# A minibinder against a Micrococcaceae GerMN domain-containing protein

Target sequence: MYYVAIDDGGARGVRFGCNDSLVPVRGVATPGDPLSVALSRLLETGMPVDSDAALYDALANSSLRYLSGYMSGATVVVNLSGSLRPGGVCDIPRIQAQLTQTIVQASGASRAEIYVNGRTLTEALSVR

Starting binder, 63 residues: SLSKPVRLAFVEFLFENVLTGDLKEDFDSFISFLRERFKDDPEVLAEVDEIENDKEYYVELLN

Computed backbone of the complex, before any changes:
């Protein structure tokens, strides 16, 4: 799973968006489909294990559910449902990075195509 | 309010770029992105010109 170090400049992970770092967080080894397990954990509300390290969850105010995922060539196509609630402009790249990198790492795909309620993630985030 | 093509492009811009934190510089980068993205669309380019003319308003909104 992946979370955000706000304005970290890449010190703790891959630099992206509003000068944030994308930080990998290790989950407990669990049998079953790695993609389903990773998304179930990421989409559960709550703080990361080490919230004192300024790890931020841009999905914390959202209520998303994993519906399905399948490989299409080197791309994994993931369908989500629910409500997507970014807190501000910088949450837009944070949500995308947390979802995309968690999905790509868990599935082994080269890239992810993410849908929320049948719309692309780009469309779902383009309100206002 | 922004048109749908510009709103989608804004999200794409945020996905593809690391912002500097200088809102005026980042605004100028977004305008350049829009002009390239819509170089063959005069209606959207006219909207981009209007957005650029209101830079101080939009920079304040992003604050």
């Amino acid at each position: 799973m992946y979370y955000v170090a706000i304005d970290d400049g890449g010190a703790r992970g891959v630099r992206f968006g509003c000068n944030d770092s994308l930080v990998p967080v290790r989950g407990v080894a669990t049998p079953g489909d790695p993609l389903s397990v990773a998304l179930s954990r990421l989409l559960e509300t709550g703080m990361p294990v080490d919230s004192d390290a300024a790890l931020y969850d841009a999905l914390a105010n959202s209520s998303l559910r994993y519906l399905s995922g399948y490989m299409s060539g080197a791309t994994v196509v993931v369908n989500l449902s629910g409500s997507l609630r970014p807190g501000g402009v910088c949450d837009i790249p944070r949500i995308q990075a947390q979802l995309t990198q968690t999905i790509v790492q868990a599935s082994g795909a080269s890239r992810a195509e993410i849908y929320v309620n049948g719309r692309t993630l780009t469309e779902a985030l383009s309100v206002r | 309010s922004l048109s749908k093509p510009v709103r989608l492009a804004f999200v794409e811009f945020l996905f593809e770029n690391v912002l500097t934190g200088d809102l005026k510089e980042d605004f100028d980068s977004f305008i350049s992105f829009l002009r390239e993205r819509f170089k063959d669309d005069p209606e959207v380019l006219a909207e981009v010109d209007e957005i650029e003319n209101d830079k101080e308003y939009y920079v304040e909104l992003l604050n």

The site on this GerMN domain-containing protein had two parts. A helical face presented Val89, Ile92, Pro93, Gln96, Thr122, Glu123, Leu125 and Ser126, with Arg128 nearby, and met the binder's first helix. A strand and loop running from Arg15 to Asn19 met the binder loop that followed this helix.

All structures and outcomes here were computed, so they are predictions of binding rather than measurements. Each step made one mutation in the reference, the best design up to that point.

## The first helix and the loop after it

In step 1, Phe10Pro scored far below the reference. Phe10 had rested against the target's Val89, and the variant could not be placed reliably on the target. Proline removes the aromatic ring and lacks the backbone NH that a helix needs, so lost packing and a distorted helix were both plausible causes.

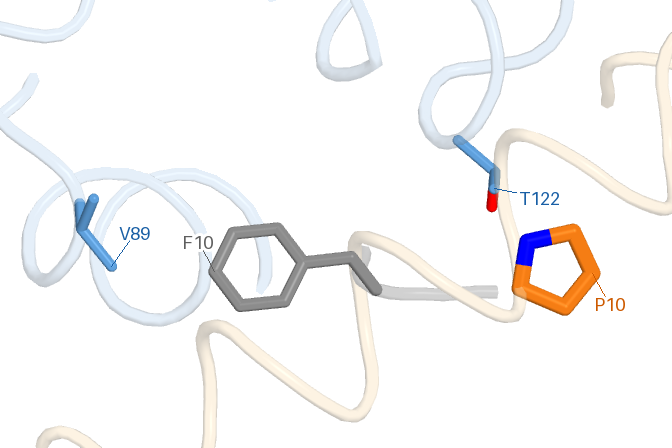
Phe10Pro laid onto the earlier pose near target Val89 and Thr122, with the old side chain gray, the new one orange and target residues blue. Each close-up shows one of several predicted models, with close polar atoms joined by dashes; the text goes by what most predictions agree on, which may be fewer bonds.

Step 2, Val18Lys, also fell far below the reference. Val18 had lain against the target's Arg15 and Phe16, whereas the lysine variant had no dependable binding position. A flexible, positively charged side chain probably suited neither the aromatic ring nor the nearby arginine.

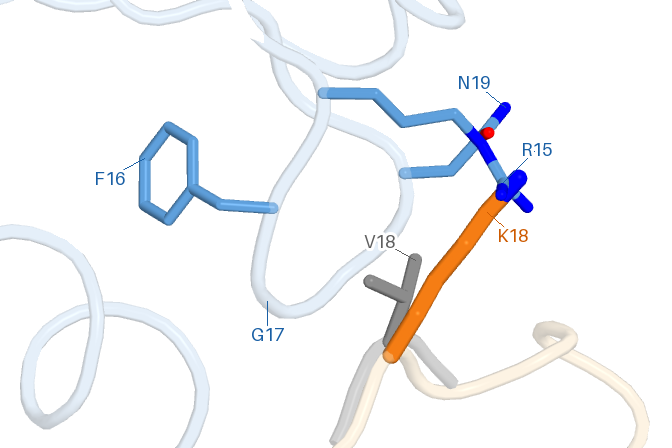
Val18Lys laid onto the earlier pose beside target Arg15, Phe16, Gly17 and Asn19.

Asn17Gly, in step 3, scored below the reference. The binder's Asn17 had only grazed the target's Gly17, yet without it the placement became uncertain. So light a contact hardly explained the loss, although glycine may have loosened the loop.

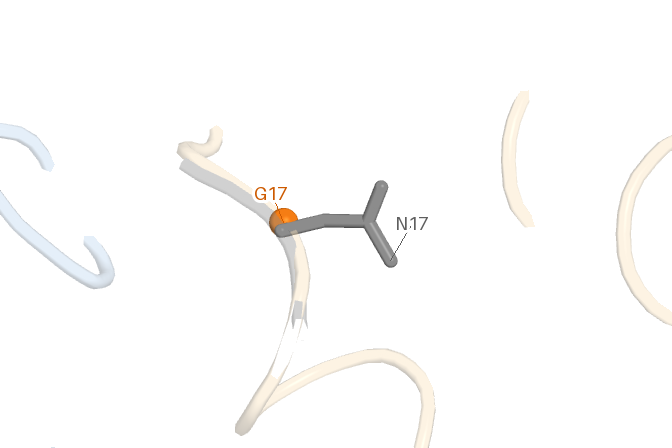
Asn17Gly, with no target residue near enough to draw.

Step 4 tried Asn17Asp, which came in far below the reference. Again the faint contact with target Gly17 gave way to an unreliable placement. Aspartate is nearly the same shape as asparagine, which suggested that a negative charge was unwelcome at this end of the helix.

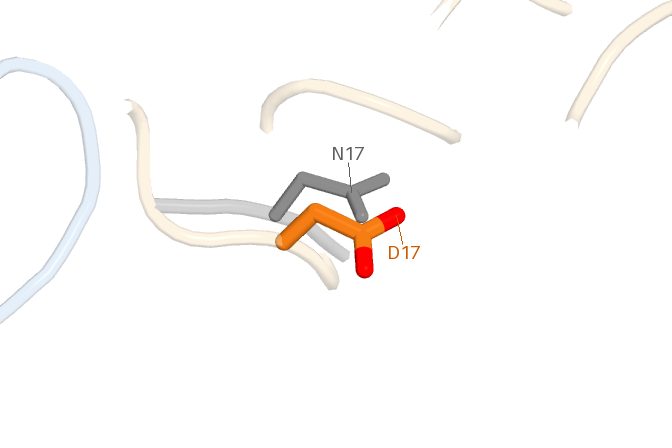
Asn17Asp, with no target residue within drawing range.

With Val18Ala, step 5 scored below the reference. Alanine offered only a methyl group where valine had met the target's Arg15 and Phe16, and no trustworthy complex emerged. The position apparently needed some nonpolar bulk.

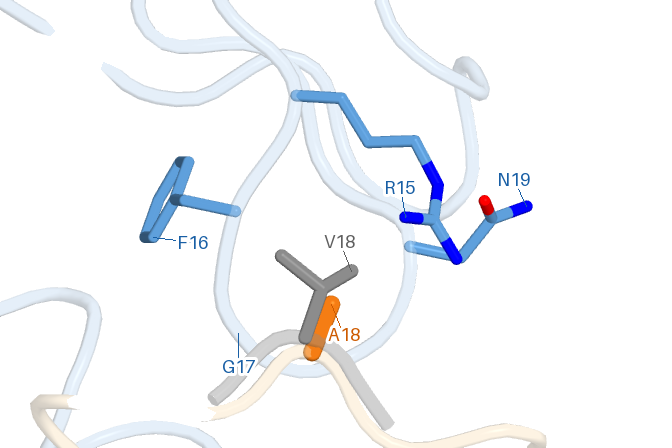
Val18Ala beside target Arg15, Phe16, Gly17 and Asn19.

In step 6, Val18Ile scored above the reference and was carried forward. Isoleucine kept the same target partners, Arg15 and Phe16. It retains valine's branch at the beta carbon and adds one carbon, which probably covered the ring and the arginine's aliphatic stem more fully.

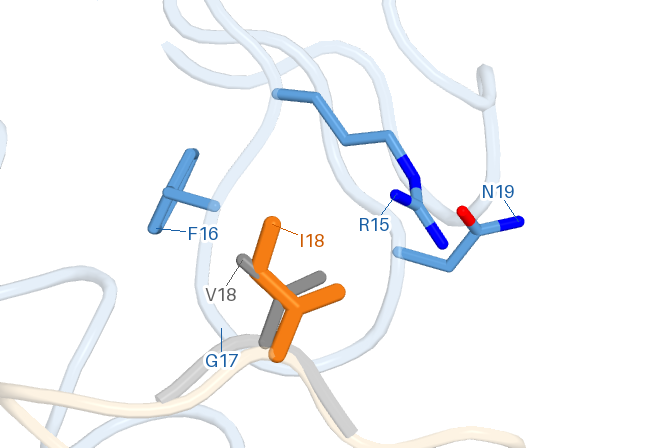
Val18Ile beside target Arg15, Phe16, Gly17 and Asn19.

## The helical face and the binder's other helices

Leu14Gln, step 7, landed far below the new reference. In the starting complex, Leu14 had sat against the target's Val89, Ile92 and Pro93, and the glutamine variant found no convincing position. Those nonpolar side chains offer an amide no hydrogen bonds, so burying one there was probably costly.

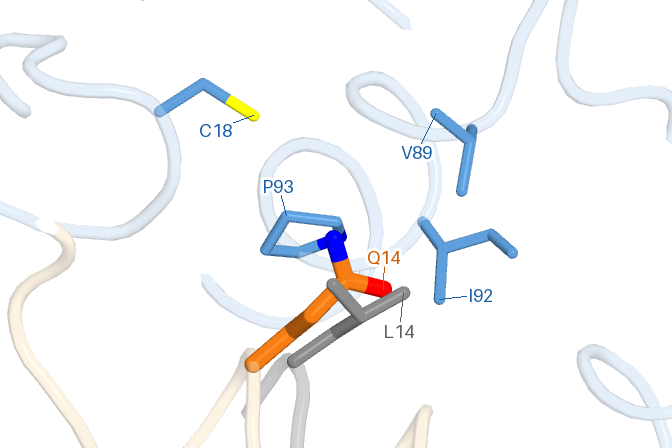
Leu14Gln near target Cys18, Val89, Ile92 and Pro93.

Step 8, Asp28Lys, scored far above the reference and replaced it, with Ile18 retained. Neither side chain at this position in the second helix made lasting contact with the target. Elsewhere, the binder's Leu62 came to rest on target Val89 while Leu14 left it, and Arg7 lost its hydrogen bond to the backbone of target Ser126. The charge reversal may have altered the binder's own packing or its overall electrostatics, but the contacts did not establish why the gain was so large.

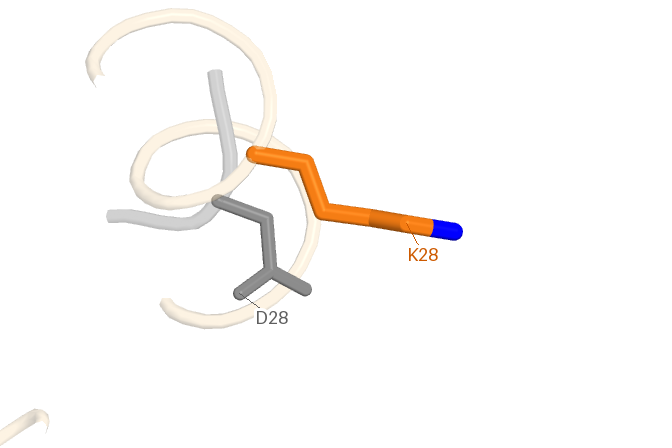
Asp28Lys, with no target residue near enough to draw.

In step 9, Phe15Lys dropped far below this reference. Phe15 had nestled among the target's Ile92, Pro93, Gln96, Thr122 and Leu125, and with lysine the binder could not be positioned with confidence. The likely reason was that a charged chain had replaced a broad ring in a largely nonpolar hollow.

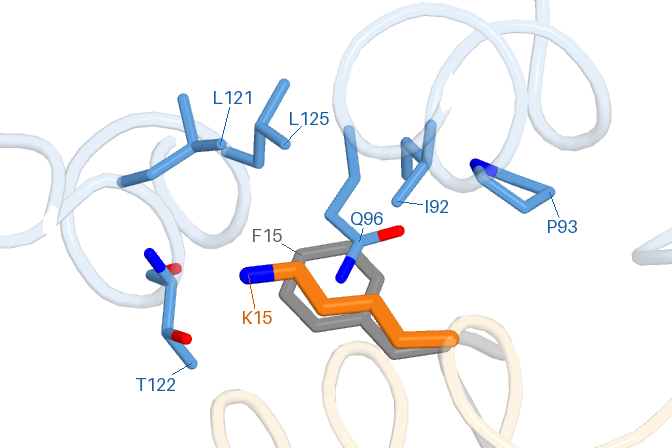
Phe15Lys laid onto the earlier pose among target Ile92, Pro93, Gln96, Leu121, Thr122 and Leu125.

Leu61Tyr, in the fourth helix, put step 10 far below the reference. Leu61 had brushed the target's Val89 and Arg128, whereas tyrosine brushed only Val89, and neighbouring Leu62 lost its own contact with Val89. The differently shaped side chain may have shifted the end of this helix.

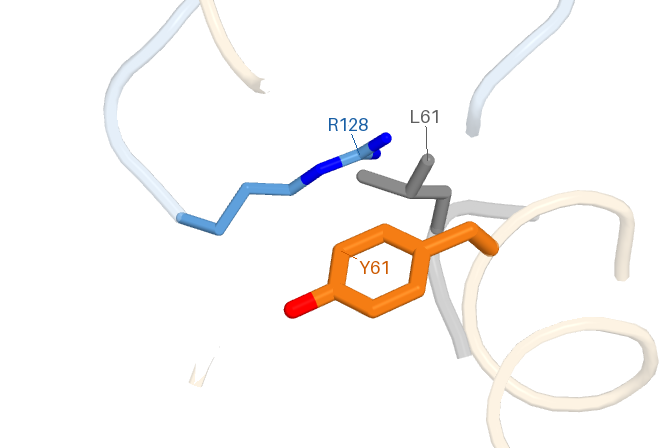
Leu61Tyr near target Arg128.

## The loop and the interface rim

Step 11, Ile18Leu, scored below the reference. Leucine still met the target's Arg15 and Phe16 and also reached Gly17. However, the binder's Leu14 lost contact with target Pro93, and its Lys4 came close to the like-charged target Arg119. Since leucine and isoleucine are the same size, the result suggested that branching at the beta carbon helped to seat the loop and helix.

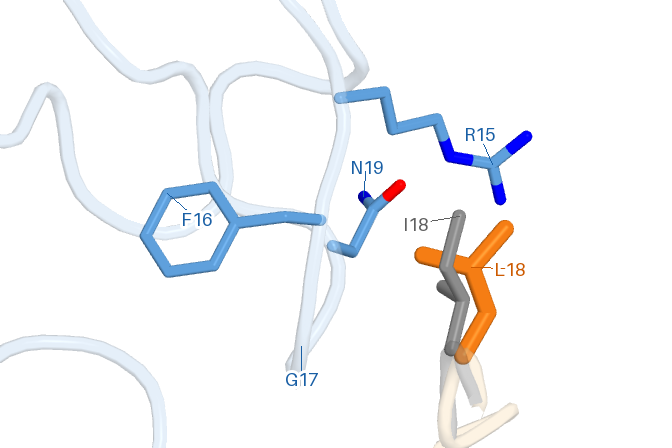
Ile18Leu beside target Arg15, Phe16, Gly17 and Asn19.

Leu19Tyr came out far below the reference in step 12. Both residues formed a backbone-to-backbone hydrogen bond with the target's Gly17. Tyrosine added packing against Cys18, a contact Leu19 had made in the starting complex but not in the reference. With that bond intact and a contact gained, the interface offered no clear explanation.

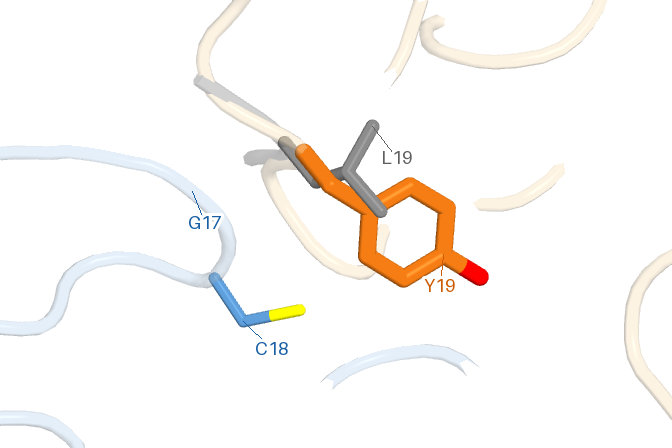
Leu19Tyr beside target Gly17 and Cys18.

In step 13, Leu8Thr scored below the reference. Leu8 had leaned on the target's Thr122, Glu123 and Ser126, while the shorter threonine only skimmed Thr122 and Ser126. The binder's Lys4 again approached target Arg119. Even against these polar residues, leucine's reach seemed useful, and threonine is also a poorer helix former.

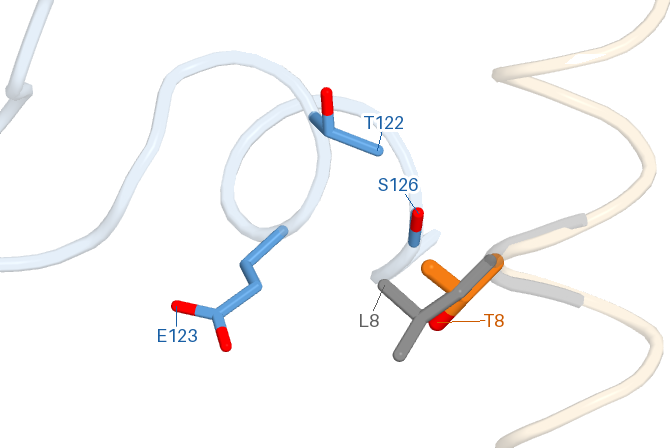
Leu8Thr near target Thr122, Glu123 and Ser126.

Step 14, Leu19Phe, finished below the reference. Like tyrosine, phenylalanine kept the backbone bond to target Gly17 and added contact with Cys18, and here the binder's Leu14 also regained target Val89. That both aromatic residues lost ground suggested that a ring fitted this loop less well than leucine, with tyrosine's hydroxyl perhaps adding to the cost.

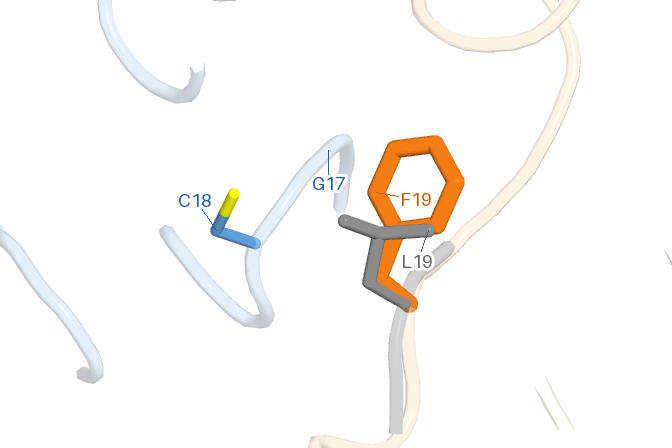
Leu19Phe beside target Gly17 and Cys18.

## The fourth helix and peripheral positions

Glu60Asp, step 15, scored about level with the reference and was not adopted. Neither residue had a persistent contact with the target. Shortening the side chain while keeping its negative charge appeared to matter little.

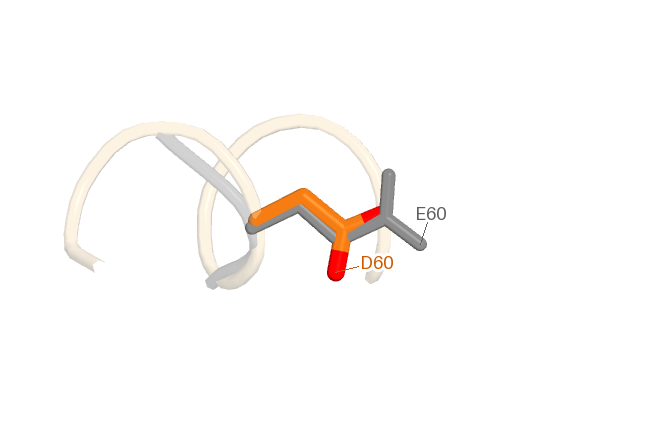
Glu60Asp, with no target residue within drawing range.

In step 16, Glu12Val roughly matched the reference, which stayed in place. Glutamate and valine each made only glancing contact with the target's Thr122. The position probably lay too far toward the edge for a nonpolar side chain to bury much surface.

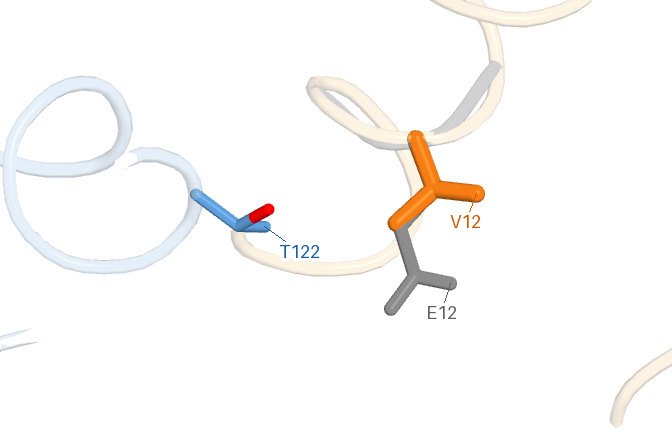
Glu12Val near target Thr122.

Leu61Ile took step 17 below the reference. Isoleucine kept the light contacts with target Val89 and Arg128, and the binder's Arg7 recovered its hydrogen bond to the Ser126 backbone. As with tyrosine, though, Leu62 came away from Val89. Leucine at 61 may therefore have mattered mainly for positioning its neighbour, and the restored hydrogen bond did not make up the difference.

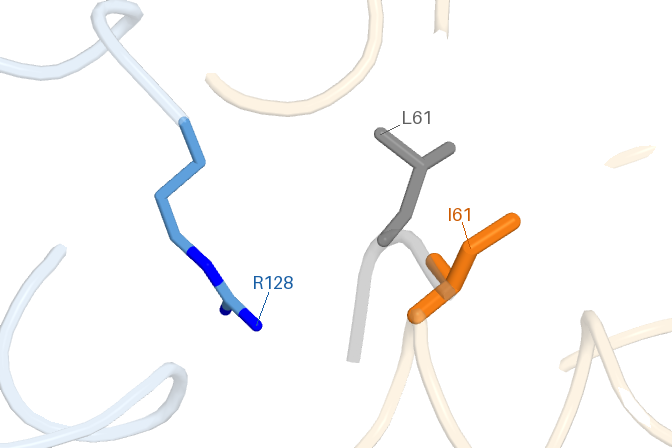
Leu61Ile near target Arg128.

Step 18, Asn17Tyr, scored about the same as the reference and was not kept. Tyrosine grazed the target's Gly17 just as asparagine had. Taken with the glycine and aspartate results, this suggested that the position needed an uncharged side chain but allowed some range of sizes.

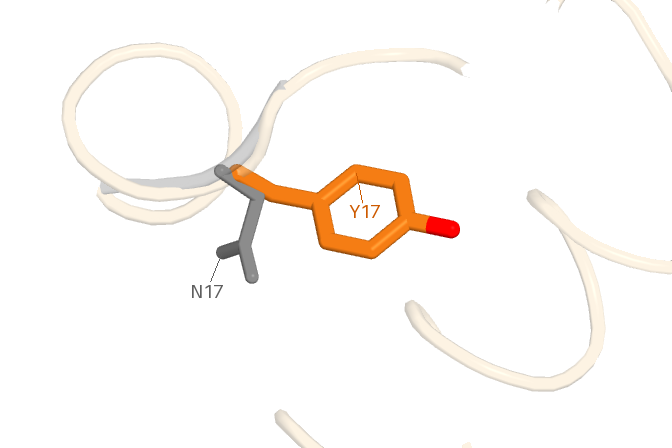
Asn17Tyr, with no target residue near enough to draw.

In step 19, Glu60Lys scored below the reference. Neither side chain engaged the target steadily, so the contacts left the result unexplained. Since aspartate had been tolerated, a negative charge may have been useful here. The same kind of charge reversal had helped at position 28, so positive charge was no general remedy.

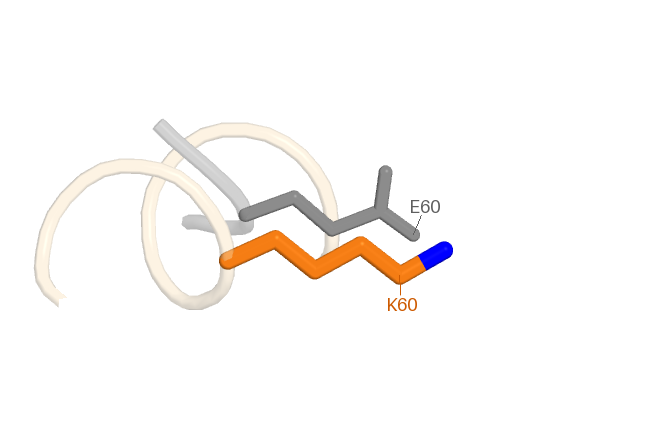
Glu60Lys, with no target residue within drawing range.

## What the target wants from a binder

The best design overall was the one from step 8, Val18Ile/Asp28Lys. It scored far above the starting binder, and its interface was predicted with confidence.

Final sequence: SLSKPVRLAFVEFLFENILTGDLKEDFKSFISFLRERFKDDPEVLAEVDEIENDKEYYVELLN

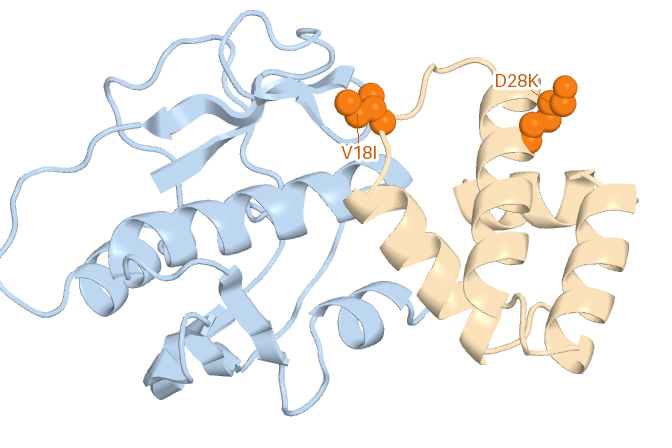
The final complex, with the target pale blue, the binder pale orange and the mutated side chains, Ile18 and Lys28, as orange spheres.

The predictions favored a nonpolar helix face against the target's helices. The binder's Phe15 filled the hollow around Ile92, Pro93, Gln96, Thr122 and Leu125, and Leu14 covered Ile92 and Pro93. Leu8 reached Thr122, Glu123 and Ser126, while Phe10 and Leu62 met Val89. Binder Val11, against Ile92, Thr122, Leu125 and Ser126, also belonged to this face, although neither it nor Leu62 was varied.

In the binder's loop, the predictions favored a beta-branched nonpolar residue at 18, with isoleucine the best of those tried against target Arg15 and Phe16. They also favored leucine at 19, whose backbone bonded to target Gly17. At the margins and beyond, they preferred lysine at 28, leucine at 61, an acidic residue at 60, and asparagine or tyrosine at 17, while position 12 accepted glutamate or valine.

The changes to avoid, on these predictions, were proline at 10, polar or charged replacements at 8, 14 and 15, lysine, alanine or leucine at 18, aromatic rings at 19, and glycine or aspartate at 17. Extra contacts did not reliably improve predicted binding, and the large gain from Asp28Lys came from a residue with no steady target contact of its own.